Target, a phosphoenolpyruvate-protein phosphotransferase from Eubacteriales (possibly a single domain): MVLEGKSVFGGIAIGRLSIYNKKENQVKREKITDVEAEITRFTDAKETAKEQLKGFYKKAVKEVGEVNAAIFEVHQMMLDDLDYVESITNMIRTQEVNAEFAVASTGDNFSKMFAAMDDDYMKERAADVKDISNRVISILQNAENGSVTGEEPVILLADDLAPSETVQLDKSKVLSFVTRHGSTNSHTAILARTMNIPALIGIDFSEDVNGKMGIVDGYTGTLYIEPDEEIMKKYEAKKPRMKIRSVFYWN

Starting binder, a 66-residue minibinder: QGFHFFIKYLEKIKKELKKEFDILFKEIGVDENISPEELYEKYFKDKADYSLFLAAYKKYKKKKKQ

The site was mostly helical. The binder's N-terminal loop and first helix lay against a nonpolar patch that included target M77, M78, F110 and F114, bordered by D81 and D83. Its third helix met the target's D119, D120, Y121 and E124. All complexes described here were modeled, and the binding outcomes were predicted from those structures rather than measured.

The first variant, F3Y, lowered computed binding. Binder F3, in the N-terminal loop, sat in a pocket formed by target M78, D81, Y84, F110, M113, F114 and V129. Tyrosine kept these contacts and added a hydrogen bond to the M78 backbone, which perhaps did not repay the cost of burying a hydroxyl.

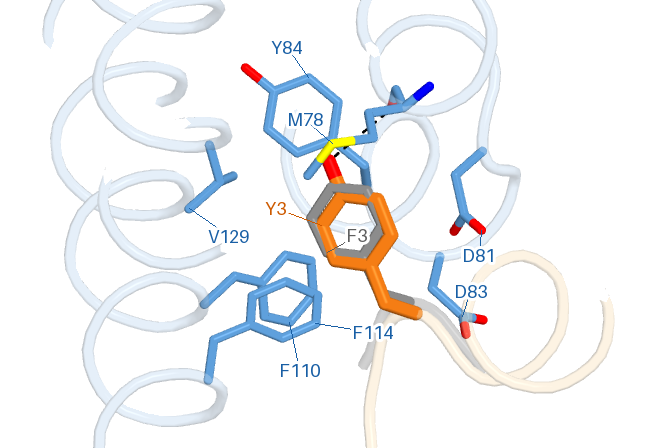
F3Y by target M78, Y84, F110 and F114, with the old side chain gray, the new one orange and target residues blue. Dashes in these pictures mark polar contacts in a single prediction; the text follows the consensus of the predictions, so the two can differ.

With F3V, E11R and L52N together, computed binding fell steeply. No reliable pose emerged. Valine would fill less of the pocket, and asparagine is more polar than the leucine that rested on target Y121. Either could have outweighed any benefit of removing binder E11's negative charge near target D119.

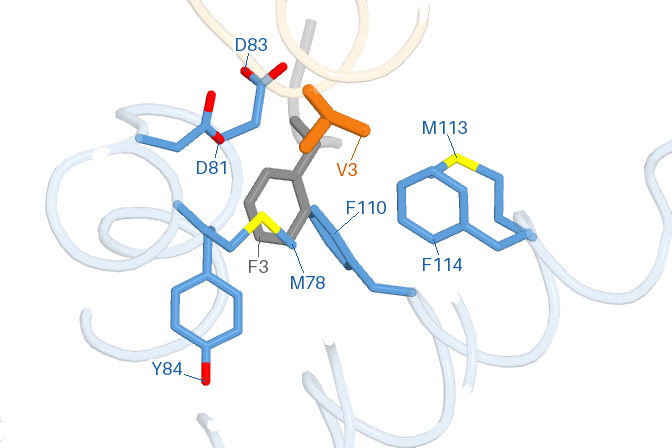
F3V with target M78, Y84, F110 and F114.

F5N, F6L and K45A raised computed binding, and this variant became the working design. In the first helix, position 5 gave up its contact with target L82. L6 still lay against target M77 and M78 but no longer reached V74, F114 or R125. Position 45, in the second helix, only grazed target V67 before and after. Binder I7, L10 and Y40 gained contacts with target M113, V74 and N185, respectively. Smaller side chains may have let the binder settle differently, though no single replacement could be credited.

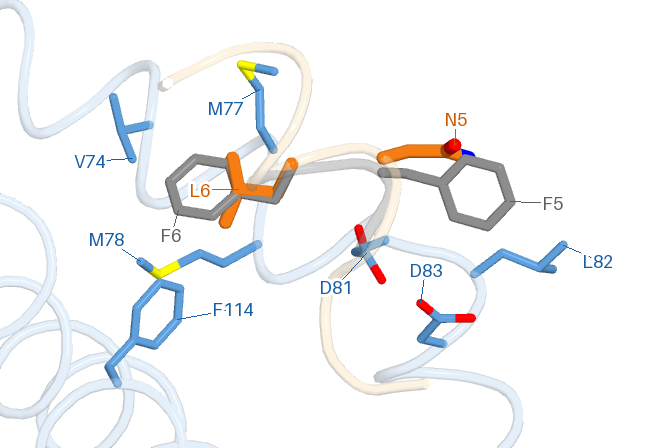
F6L and F5N beside target M77, M78, D81 and L82.

Computed binding went up with K14Q, which was also kept. This first-helix position traded a salt bridge with target D119 for a hydrogen bond and stayed against target Y121. Binder E11 also lost its close approach to D119, so relief of that like-charge pairing may have contributed.

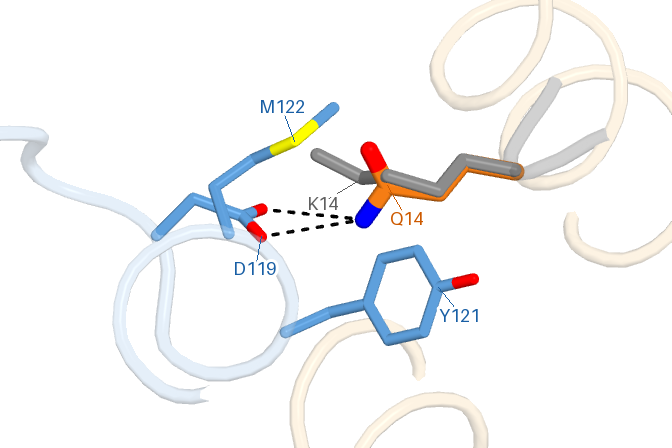
K14Q near target D119, Y121 and M122.

The pair A48P and K58L sent computed binding far down. The variant could not be placed with confidence. Leucine could not reproduce the salt bridge from binder K58 to target D120, while proline may have strained the loop before the third helix.

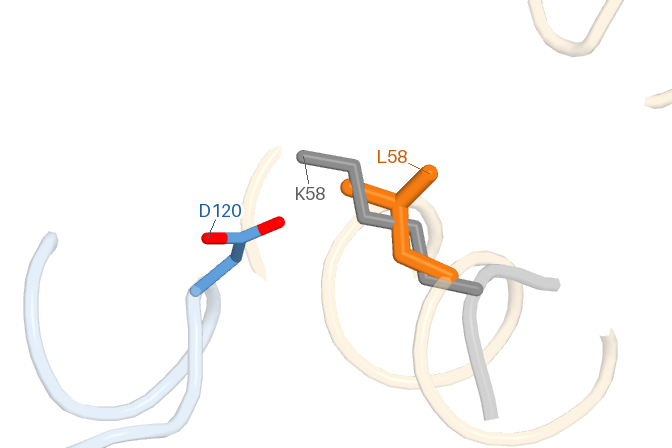
K58L and target D120, with the variant laid onto the earlier design's pose.

A large drop in computed binding followed F3W with A48R. Tryptophan touched the same pocket residues, but its backbone hydrogen bond moved from target D83 to D81, and binder H4 lost both its hydrogen bonds to D83. Position 48 remained marginal, so the larger ring displacing the N-terminus was a plausible cause.

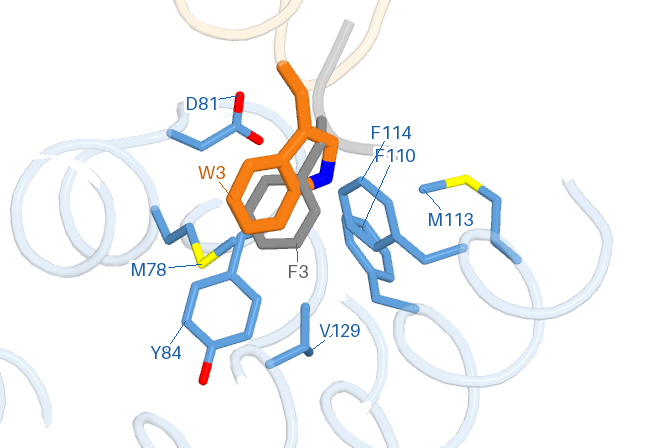
F3W among target M78, D81, F110 and F114.

Combining Q1H, Y9M and Y50N reduced computed binding sharply. H1 only brushed target D83, M9 kept the contact with target M77, and N50 added a hydrogen bond to target N185. However, binder F3 and H4 lost their hydrogen bonds to D83, which may have mattered more than the new bond.

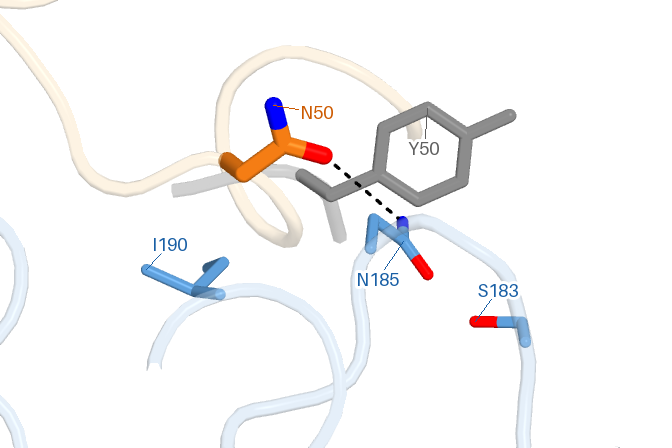
Y50N near target S183, N185 and I190.

For Y9F, S51R and L52R, computed binding went down heavily. The binding geometry was left uncertain. Binder Y9, which had rested on target M77, lost only a hydroxyl. The more drastic change put two long, charged side chains on the third helix where serine and leucine had met target Y121, possibly crowding it.

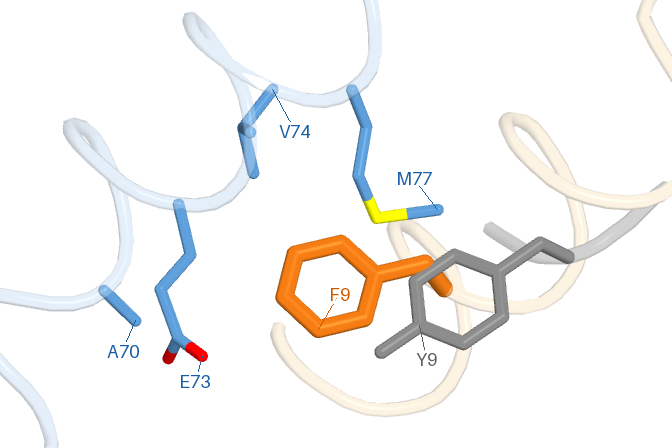
Y9F beside target E73, V74 and M77.

I7V alone cut computed binding severely. Binder I7 had leaned on target M113, F114 and M117, whereas valine, one carbon shorter, made no lasting contact. Binder F3 also lost target M113, and L10 lost V74, suggesting that the isoleucine supported its neighbors' packing.

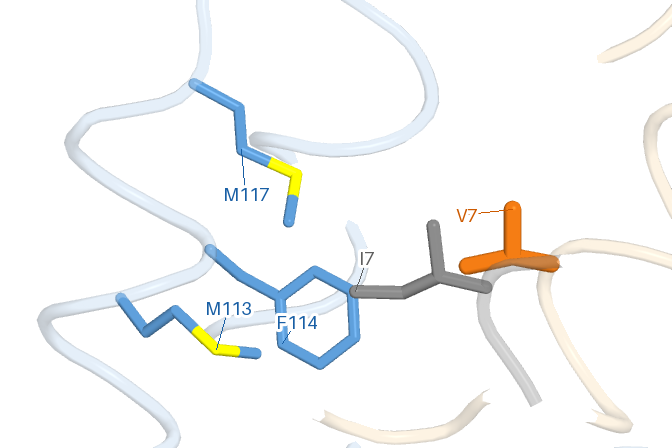
I7V with target M113, F114 and M117.

The variant carrying F3W, L52F and K59R showed much lower computed binding. Tryptophan retained only target F110 and M113 among its pocket contacts, consistent with a ring too large to seat well. F52 still touched target Y121 and R59 preserved a salt bridge to target D119, but binder L10 and S51 came away from Y121.

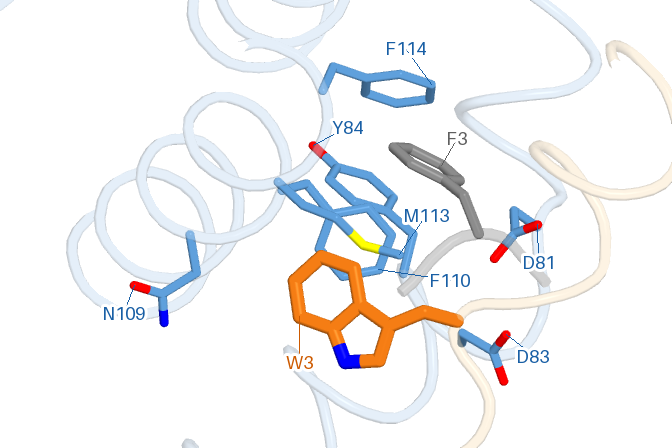
F3W near target Y84, F110, M113 and F114.

Computed binding dropped substantially with K47S, S51V and A55L. No dependable complex was obtained. Binder K47 had been peripheral, but S51 lay against target Y121 and E124, and A55 skirted D119 and Y121. Bulkier nonpolar groups may have fitted poorly against this acidic stretch.

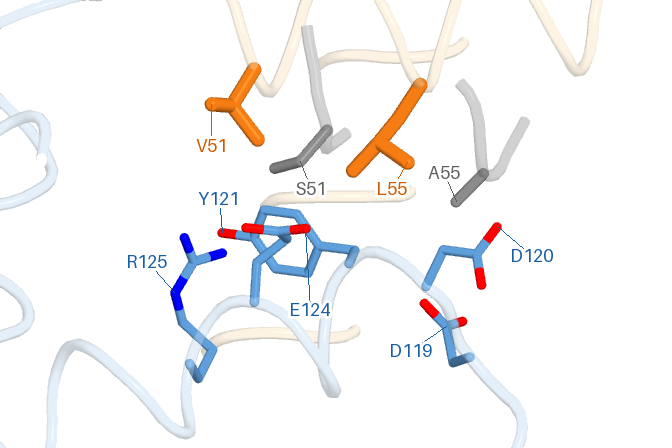
S51V and A55L by target D119, Y121 and E124.

A45G, Y50H and A55E brought a steep decline in computed binding. The model settled on no trustworthy pose. Glutamate could have been repelled by target D119, glycine could have loosened the second helix, and histidine altered the ring that had touched target N185. Their effects could not be separated.

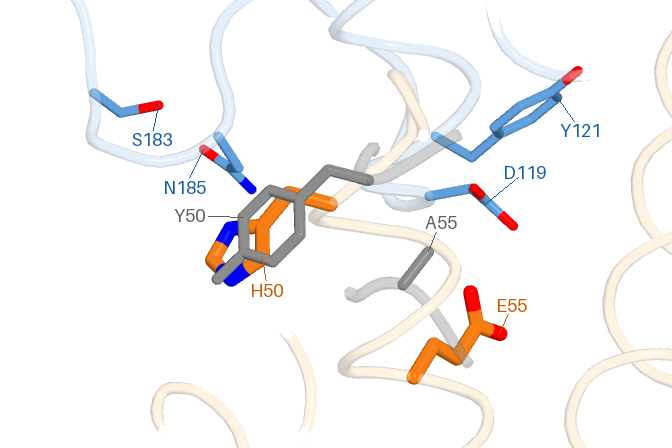
Y50H and A55E with target D119, Y121 and N185.

Under G2L, E41T and K59N, computed binding fell a long way. L2 gained packing against target D83, F110 and M113, but the backbone hydrogen bonds from binder F3 and H4 to D83 disappeared. T41 lost the salt bridge to target R193, and N59 reduced the one with target D119 to a hydrogen bond. The added packing apparently could not offset these losses.

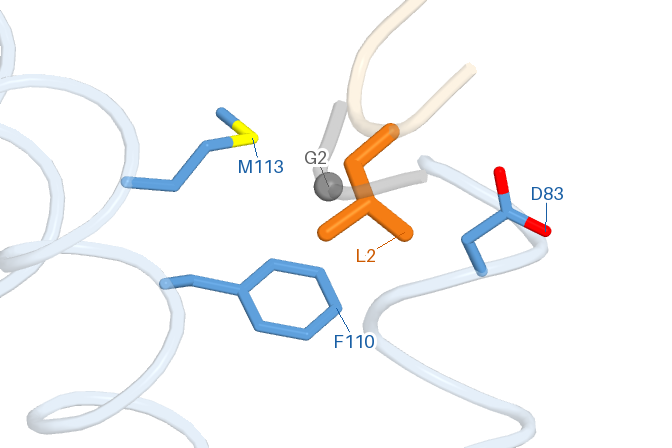
G2L next to target D83, F110 and M113.

The single replacement L52V lowered computed binding greatly. Valine still touched target Y121, and binder S51 lost its contact with target E124. That modest shift did not explain the size of the drop, although valine's shorter reach and weaker helix preference might have contributed.

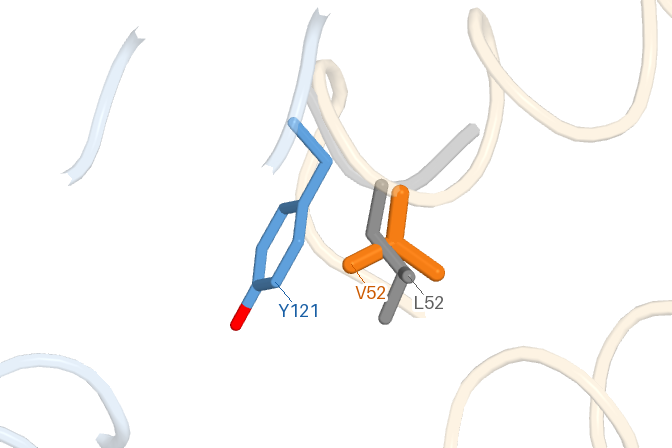
L52V against target Y121.

G2K with A55S pushed computed binding up, giving a new working design. Both positions had made only glancing contact. K2 now hydrogen-bonded to target N109 and lay along F110 and M113, while S55 hydrogen-bonded to target D119. Binder L10 also reached target F114, though H4 lost one of its bonds to D83. Either replacement, or both, could have helped by engaging a polar group at the rim.

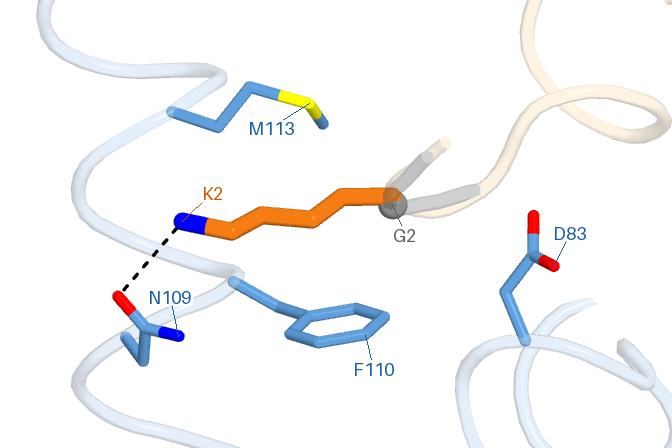
G2K with target D83, N109, F110 and M113.

D46I took computed binding down considerably. Both side chains merely grazed target V67, so the contacts offered no explanation. The aspartate may have mattered to the binder's own fold near the end of its second helix.

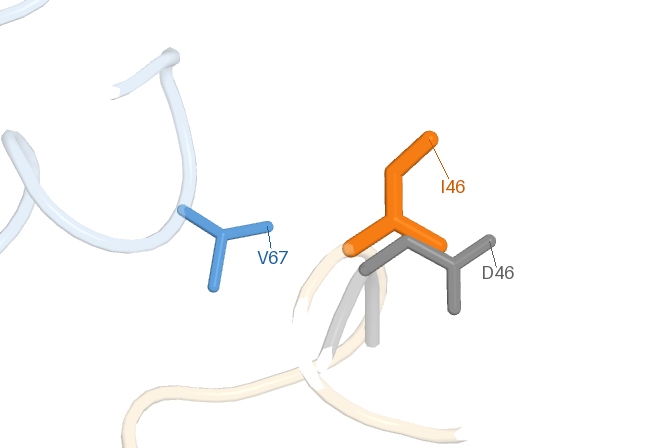
D46I near target V67.

Pairing F3Y with Q14H produced a large fall in computed binding. Tyrosine again hydrogen-bonded to the target M78 backbone. H14 stayed against target Y121 but lost the hydrogen bond to D119, and binder E41 lost its salt bridge to target R193. These losses may have compounded the penalty seen earlier with F3Y alone.

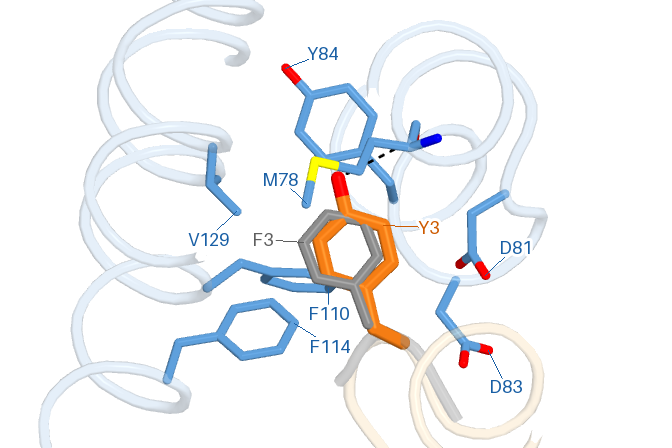
F3Y among target M78, Y84, F110 and V129.

Computed binding was far lower with I7L, L10F and L54N. L7 shifted from target M113 and F114 to M122. F10 kept target Y121 and M122 and touched D119, but lost V74, F114 and R125, while N54 lost contact with target D120. The first helix appeared to have slid away from the nonpolar patch.

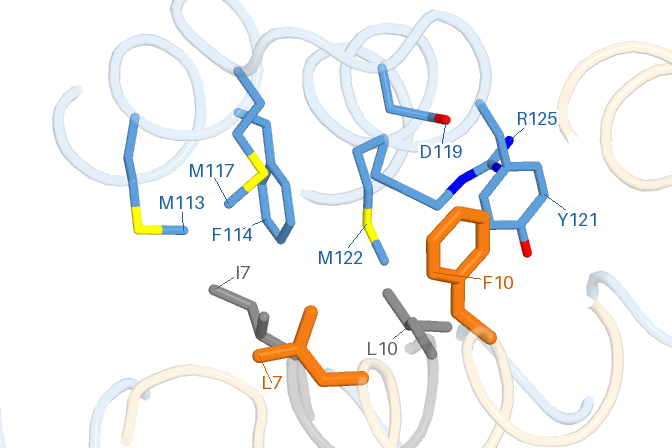
L10F and I7L with target M113, F114, Y121 and M122.

The best design overall carried G2K, F5N, F6L, K14Q, K45A and A55S. Its computed binding was far above that of the starting binder, and its interface was predicted with confidence.

Final sequence: QKFHNLIKYLEKIQKELKKEFDILFKEIGVDENISPEELYEKYFADKADYSLFLSAYKKYKKKKKQ

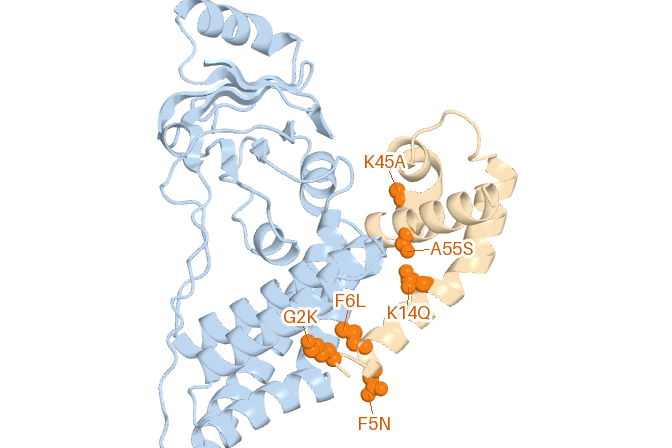
The whole final complex, with the target pale blue, the binder pale orange and side chains that differ from the start as orange spheres.

For this target, the predictions favored a closely fitted nonpolar core: binder F3 in the pocket around target M78, F110 and F114, I7 against M113 and F114, and L52 on Y121. Single replacements supported each of these, while the case for binder L6 and L10 rested on combined changes. Backbone hydrogen bonds from binder F3 and H4 to target D83 persisted through every improvement.

At the rim, the predictions favored the neutral hydrogen-bond donors Q14 and S55 facing target D119, and binder K2 reaching target N109. Salt bridges from binder E41, K58 and K59 to target R193, D120 and D119, respectively, were present in the best design but never tested alone. The models argued against tyrosine at binder position 3, valine at 7 or 52, and isoleucine at 46. Less certainly, they disfavored tryptophan or valine at 3, bulky residues at 51 or 55, and added negative charge near target D119.